Biochemist: This site on a peptidase from Erwiniaceae mixes greasy side chains with charged ones and polar backbone. How does a nanobody cover such a surface and make up for the water it displaces?

The target is: MAFQNPAQNFAEQRLNLGDLVTLSPHSTFLVRSDSSYPEAGIMQGSVLAIDRAITPQHRHIIVAEVEGELVLRRLLINPVSALQELRGDETITLLDESQELPVWGVVAYALTDVAGLGFHHPPDE

The starting nanobody is: QVQLVESGGGLVQPGGSLRLSCAASGFTFSSYAMTWVRQAPGKGPEWIATINYGGGTAYADSTKGRFTISRDNAKNTLYLQMTSLKPEDTALYYCARLSFGYDGDSIFGFRGPGTQVTVSS

Modelled complex:
């Protein structure tokens, strides 16, 4: 499917949040958080931009594939590879260093609706 | 109340095809990424495919090239077109709304009761 240039479809755009950040539309998933993870800067209702093309780095918040499920974790890779839970006891689980990191994608941004205005799509869908 | 209802499963021979549907209600379907997950007897759940609310897709390696996820936002319906089915694809298939923190840390938030796919000679 060919990518359309969104700016050409919106002749009078003044400020576009997409211009503030780099989002790769082919690799980025927008996912709502139903819970808060305050130490990760994620609040209930936040929209997370998850990018599957970002190289995971130490302390990134990631979506990890664990036992067939996709779960939110902090990646630890120095000095050993591990996943840390983002709430509760914040349990650290060591990873097998002979295997690829089980990273489905990196949480690149969180957009939080602090005024309660809601997030919204163009109505043509 | 959020509801997801899967359908279209059944018994099929190896090499066959099925199209699964998931009817969604109780939420703004077009605002959520949607996913398919399967669970074979005696195994944990396995992520299959995800479709972004903007239409971008991702697939597990085990099903890439054989399965196609799609959505029709006007009908509040998620689909999984399955081809070249193998006995290893036998499982209960669930659709799920992708969100974090529902039921702990899992991003397979609300899910339906599933539809059984059995691939057998």
């Amino acid at each position: 499917m060919a990518f359309q240039n969104p700016a050409q479809n919106f002749a009078e755009q003044r400020l576009n949040l997409g211009d503030l950040v780099t989002l790769s539309p082919h690799s980025t998933f927008l996912v709502r958080s139903d819970s808060s993870y305050p130490e990760a800067g994620i609040m209930q209702g936040s929209v997370l931009a998850i990018d599957r093309a970002i190289t995971p780095q130490h302390r990134h918040i990631i979506v990890a594939e664990v036992e067939g499920e996709l779960v939110l974790r902090r990646l630890l890779i120095n000095p050993v590879s591990a996943l840390q839970e983002l709430r509760g006891d914040e349990t650290i689980t060591l990873l097998d260093e002979s295997q690829e990191l089980p990273v489905w994608g990196v949480v690149a941004y969180a957009l939080t609706d602090v005024a309660g205005l809601g997030f919204h799509h163009p109505p043509d869908e | 109340q959020v509801q997801l209802v899967e359908s279209g499963g059944g018994l099929v021979q190896p090499g066959g095809s099925l199209r699964l549907s998931c009817a969604a209600s109780g939420f703004t379907f077009s605002s959520y990424a949607m996913t398919w997950v399967r669970q074979a007897p005696g195994k944990g759940p396995e992520w299959i495919a995800t479709i972004n609310y903007g239409g971008g897709t991702a697939y597990a390696d085990s099903t890439k090239g054989r399965f196609t996820i799609s959505r029709d936002n006007a009908k509040n319906t998620l689909y999984l077109q399955m081809t070249s089915l193998k006995p290893e694809d036998t499982a209960l298939y669930y659709c799920a709304r992708l969100s974090f923190g529902y039921d702990g840390d899992s991003i397979f938030g609300f899910r339906g009761p599933g539809t059984q796919v059995t691939v057998s000679s």

Structural biologist: We can compare mutants, each built on the best design so far, the current lead. Every structure and shift in binding here is predicted rather than measured.

Biochemist: What does Tyr53→Gln do in the binder's CDR2?

Structural biologist: The starting design has no reliable pose, so the tyrosine's contacts are unknown. Predicted binding is greatly improved, and this becomes the current lead. Gln53 rests against target Leu30 and hydrogen-bonds to its backbone, suggesting that a slim amide suits this strand.

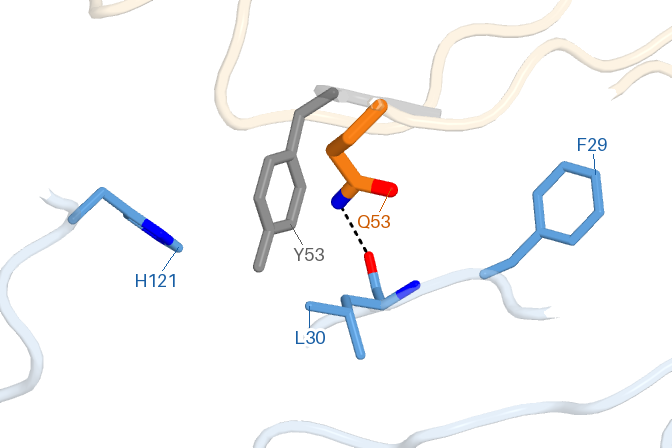
Tyr53→Gln, with the old side chain gray, the new one orange, and target Phe29, Leu30 and His121 blue. Each close-up shows one of several predicted models, with close polar atoms joined by dashes; the description keeps to bonds found in a majority of the models.

Biochemist: And Ser106→Tyr, in CDR3?

Structural biologist: The serine grazes target Glu69 and Leu70. This mutant is far inferior by the score. Tyrosine only brushes Leu70, and although hydrogen bonds form elsewhere, packing on target Ile50 and Trp104 is lost. The ring may shift the loop.

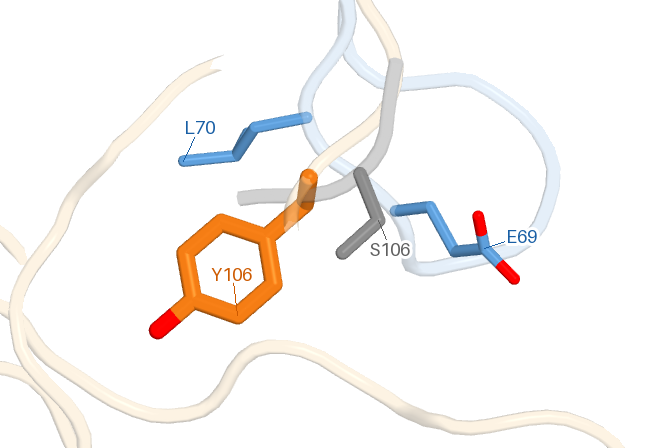
Ser106→Tyr beside target Glu69 and Leu70.

Biochemist: What about Gln53→Glu?

Structural biologist: The glutamine holds the backbone of target Leu30. Predicted binding is reduced. Glutamate loses that hydrogen bond and most of the contact, probably because its carboxylate cannot donate a hydrogen as the amide does.

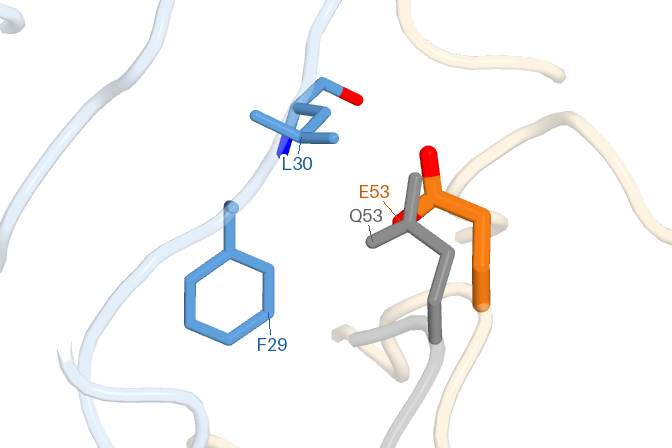
Gln53→Glu beside target Phe29 and Leu30.

Biochemist: How does Ser31→Tyr + Leu98→Phe + Ile107→Leu fare?

Structural biologist: Ser31 in CDR1 has no steady partner, while in CDR3 Leu98 touches target Val31 and Ile107 touches target Leu70. The mutant is superior by the score and becomes the current lead. Tyr31 meets target His120 and His121, and Phe98 spreads across target Phe29, Val31, Leu70 and Trp104. Leu107 contacts target Val31, Val63 and Leu70, also pairing with Leu70's backbone. Fuller burial of this hydrophobic patch plausibly helps, but no single change can take the credit.

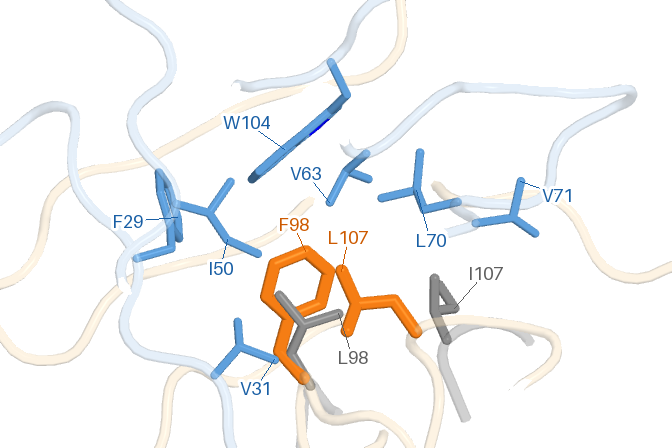
Leu98→Phe + Ile107→Leu among target Phe29, Val31, Val63, Leu70 and Trp104.

Biochemist: What happens with Tyr32→Asn, in CDR1?

Structural biologist: The tyrosine lies against target Arg32. The change reduces predicted binding. Asparagine finds no lasting partner, and binder Phe98 and Phe100 repack, so the cost could lie in that rearrangement as much as in the missing ring.

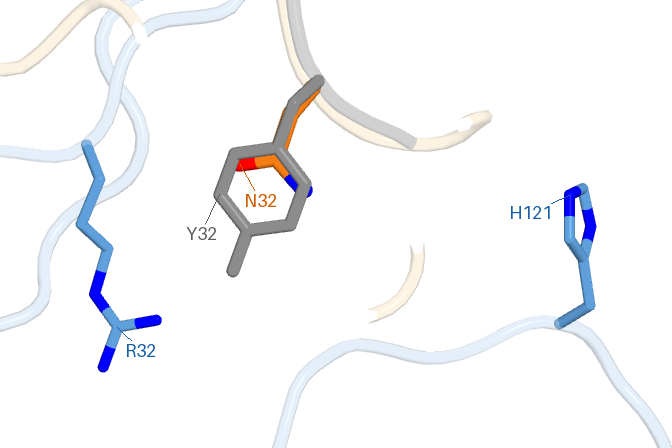
Tyr32→Asn near target Arg32 and His121.

Biochemist: And Ala58→Leu + Tyr102→Lys + Ser106→Met?

Structural biologist: Ala58 in CDR2 touches target Arg52. In CDR3, Tyr102 rests on target Asp34 and bonds through its backbone to Ser35, while binder Ser106 touches target Glu69. Predicted binding is sharply reduced. Leu58 adds target Trp104, Lys102 keeps only the backbone bond, and Met106 pairs with the backbone of target Leu70. Contacts with target Arg32 and Phe29 are lost elsewhere, but the blame cannot be divided.

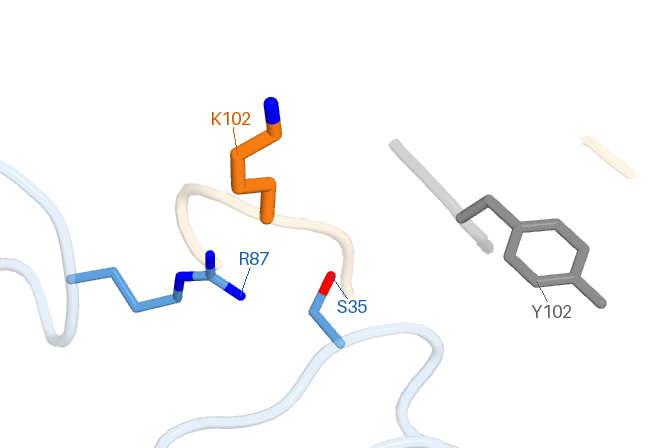
Tyr102→Lys near target Ser35 and Arg87, with the old binder laid onto the new pose.

Biochemist: What of Tyr32→Lys?

Structural biologist: This replaces the ring lying on target Arg32, and the mutant is inferior by the score. Lysine reaches target Pro123 and Asp124 instead, while binder Gln53 and Phe100 lose hydrogen bonds to the target backbone. Its positive charge may steer it away from the arginine.

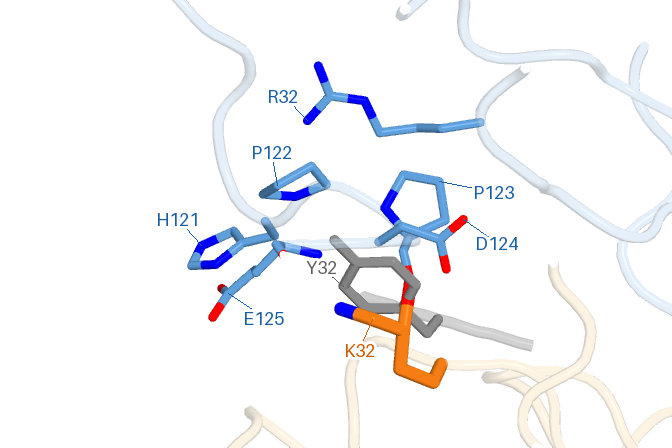
Tyr32→Lys with target Arg32, Pro123 and Asp124.

Biochemist: And Ser106→Phe?

Structural biologist: The serine sits against target Glu69. Predicted binding is reduced. Phe106 pairs with the backbone of target Leu70, but binder Tyr31 leaves target His121 and binder Phe98 leaves target Phe29. As with tyrosine, bulk here seems to disturb distant packing.

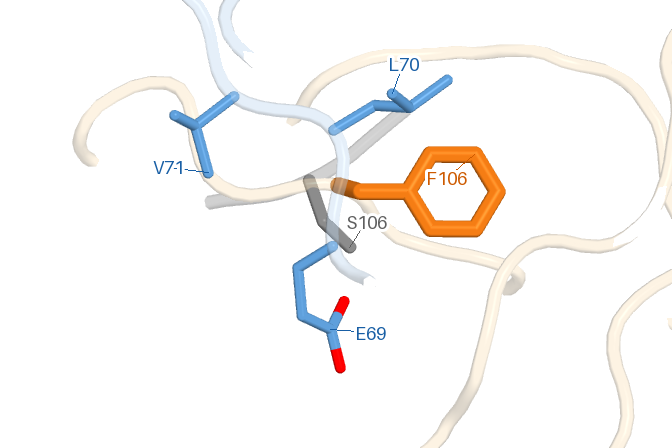
Ser106→Phe beside target Glu69, Leu70 and Val71.

Biochemist: What does Phe100→Arg do in CDR3?

Structural biologist: The phenylalanine contacts target Val31, Ser33, Leu48 and Leu72, and its backbone pairs with Arg32 and Asp34. Predicted binding is essentially unchanged, so the current lead stays. Arginine keeps the pairing, still touches Ser33 and Leu72, and hydrogen-bonds to target Ser33 and Ser35. Polar gains may offset the lost hydrophobic contact.

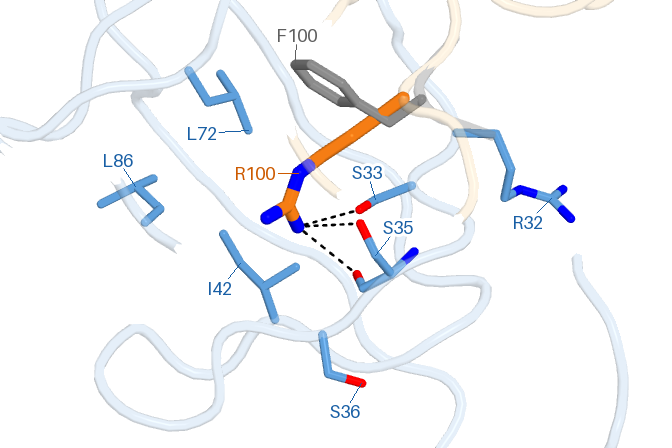
Phe100→Arg among target Arg32, Ser33, Ser35 and Leu72.

Biochemist: How about Tyr32→Asn + Ala58→Tyr + Arg97→Asn?

Structural biologist: Tyr32 touches target Arg32, Ala58 touches target Arg52, and Arg97 in CDR3 has no stable target contact. By the score this mutant is far inferior. It has no dependable pose, so contacts cannot explain why.

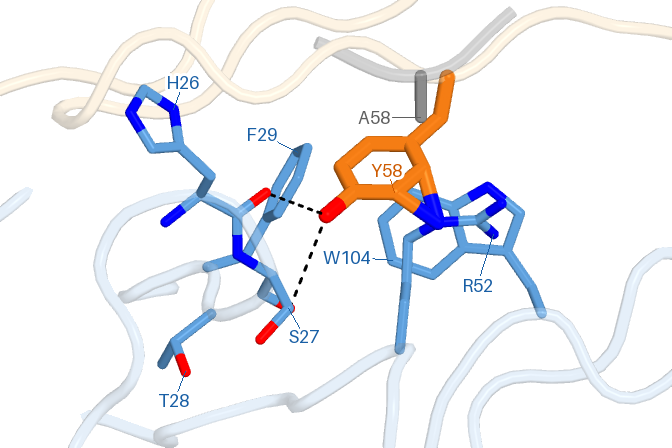
Ala58→Tyr near target Phe29, Arg52 and Trp104.

Biochemist: And Asp103→Thr, in CDR3?

Structural biologist: The aspartate's backbone hydrogen-bonds to target Arg87. Predicted binding is greatly reduced. Threonine makes no steady contact, and neighboring backbone bonds to target Asp34 and Ser35 disappear. Losing the charge or adding a branch near the backbone may reshape the loop.

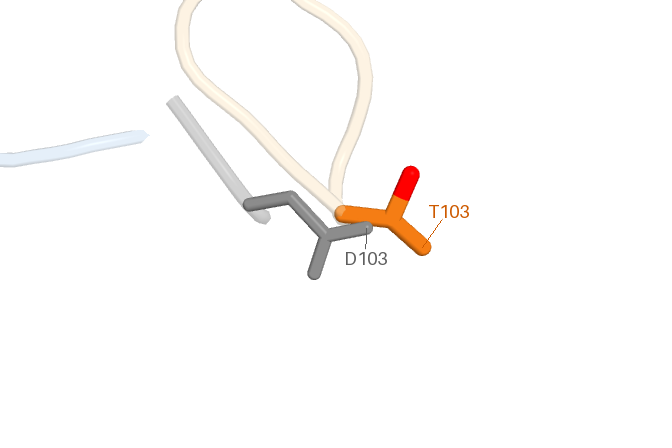
Asp103→Thr, with no target residue close enough to be drawn.

Biochemist: What about Ser106→Gly?

Structural biologist: That removes the side chain resting on target Glu69. The result is inferior by the score. Glycine hardly reaches Glu69, and its flexibility may loosen the loop.

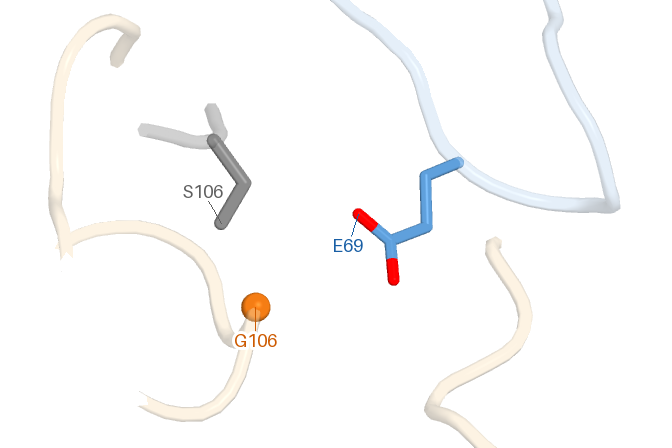
Ser106→Gly near target Glu69, with the old binder laid onto the new pose.

Biochemist: And Phe100→Leu?

Structural biologist: The ring lies among target Val31, Ser33, Leu48 and Leu72. Predicted binding is improved, making this the current lead. Leucine retains Ser33, Leu72 and the backbone pairing, while binder Leu107 gains target Val71. The smaller side chain touches less but perhaps lets the loop settle better.

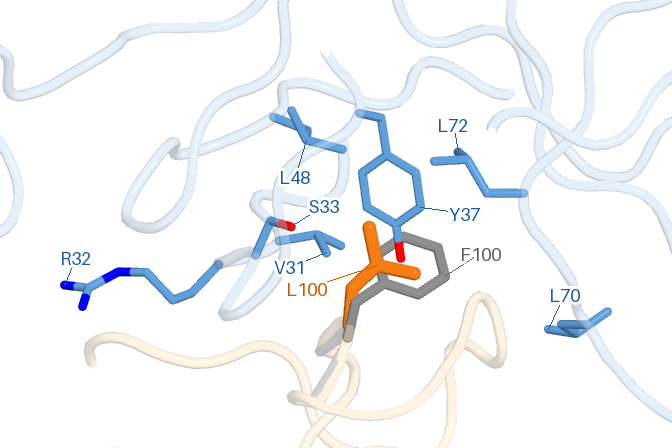
Phe100→Leu among target Val31, Ser33, Leu48 and Leu72.

Biochemist: What does Tyr32→Asn do in this background?

Structural biologist: The tyrosine still leans on target Arg32. Predicted binding is about the same, and the current lead keeps tyrosine. Asparagine again lacks a partner, but now nothing else shifts, suggesting that the ring's value depends on its surroundings.

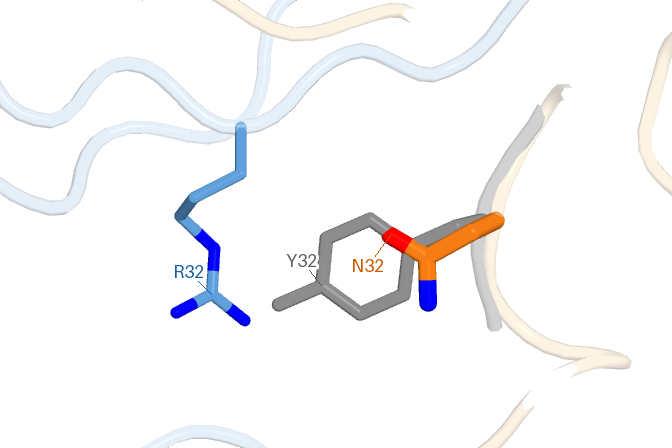
Tyr32→Asn beside target Arg32.

Biochemist: And Tyr102→Gly?

Structural biologist: The tyrosine covers target Asp34, and its backbone bonds to Ser35. The mutant is roughly level by the score and is not carried forward. Glycine only skims target Asp34, Ser35 and Arg87, so the ring appears dispensable.

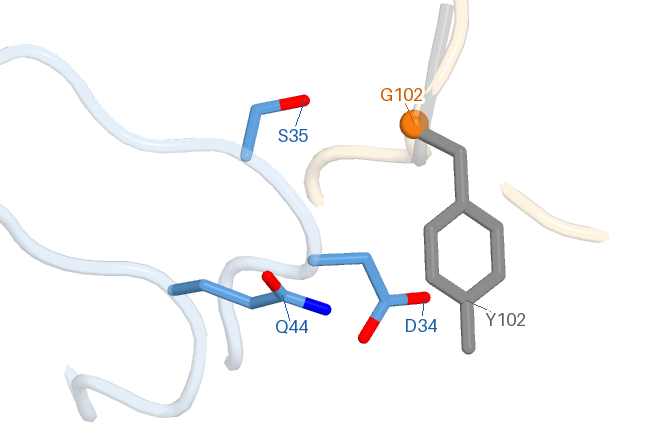
Tyr102→Gly near target Asp34, Ser35 and Gln44.

Biochemist: How does Leu100→Thr compare?

Structural biologist: The leucine touches target Ser33 and Leu72 and pairs with the backbone of Arg32 and Asp34. Predicted binding is strongly reduced. Threonine keeps Ser33 and the Arg32 pairing and still bonds to Asp34, but loses Leu72. Binder Phe98 and Leu107 also shed hydrophobic contacts. It is probably too short to supply the nonpolar reach that leucine, phenylalanine and arginine share.

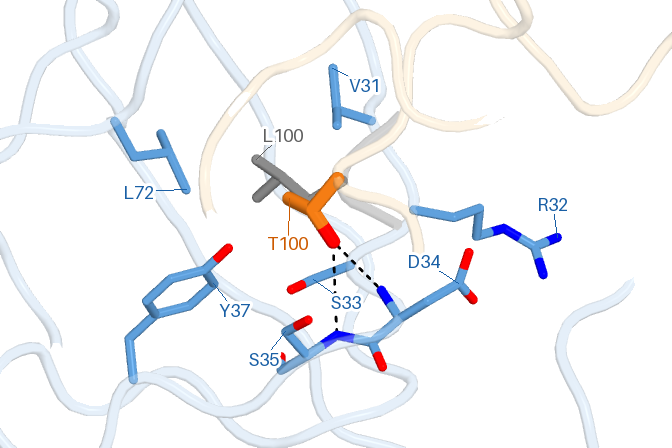
Leu100→Thr among target Arg32, Ser33, Asp34 and Leu72.

Biochemist: And Asp103→Glu?

Structural biologist: In the current lead, the aspartate only grazes target Ser35 and Arg87. Predicted binding is effectively unchanged, so aspartate stays. Glutamate makes the same faint contacts. Set beside threonine, this suggests that charge or the lack of an early branch matters more than length.

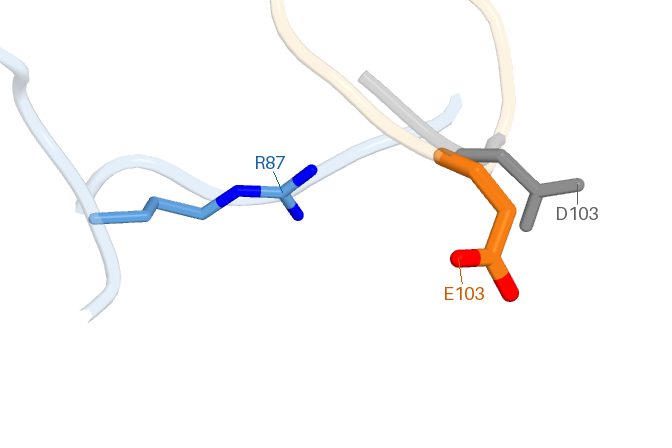
Asp103→Glu near target Arg87.

Biochemist: Which design ranks highest overall?

Structural biologist: The one carrying Ser31→Tyr + Tyr53→Gln + Leu98→Phe + Phe100→Leu + Ile107→Leu. It is far superior to the start by the score, and its interface is predicted with confidence.

Its sequence is: QVQLVESGGGLVQPGGSLRLSCAASGFTFSYYAMTWVRQAPGKGPEWIATINQGGGTAYADSTKGRFTISRDNAKNTLYLQMTSLKPEDTALYYCARFSLGYDGDSLFGFRGPGTQVTVSS

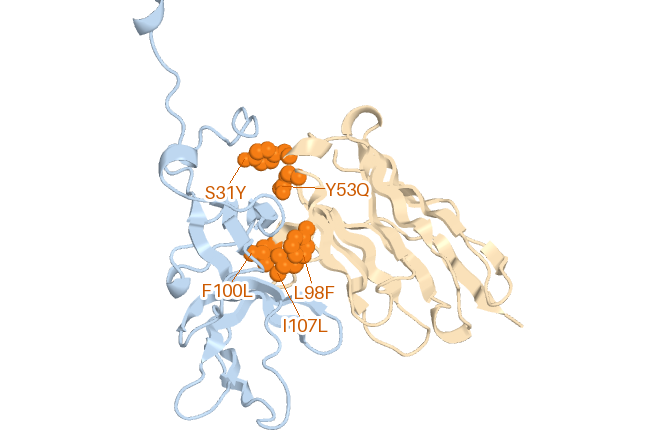
The whole final complex, with the target pale blue, the binder pale orange, and side chains that differ from the start as orange spheres.

Biochemist: So what does this target want from a binder?

Structural biologist: The predictions favor hydrophobic packing framed by backbone hydrogen bonds. Binder Phe98 and Leu107 cover the patch around target Val31 and Leu70, and binder Tyr31 lies on target His121 and Pro122, though these changes are supported only as a group. The backbones of binder Leu100, Asp105 and Leu107 pair with the target's, and Asp105 adds a salt bridge to target Arg73.

On the binder, they favor an amide at 53, leucine at 100, a small serine at 106 and either acid at 103. The ring at 102 is optional, as is the one at 32 once Leu100 is present. They disfavor tyrosine or glutamate at 53, lysine at 32, threonine at 100 or 103, and aromatic rings or glycine at 106.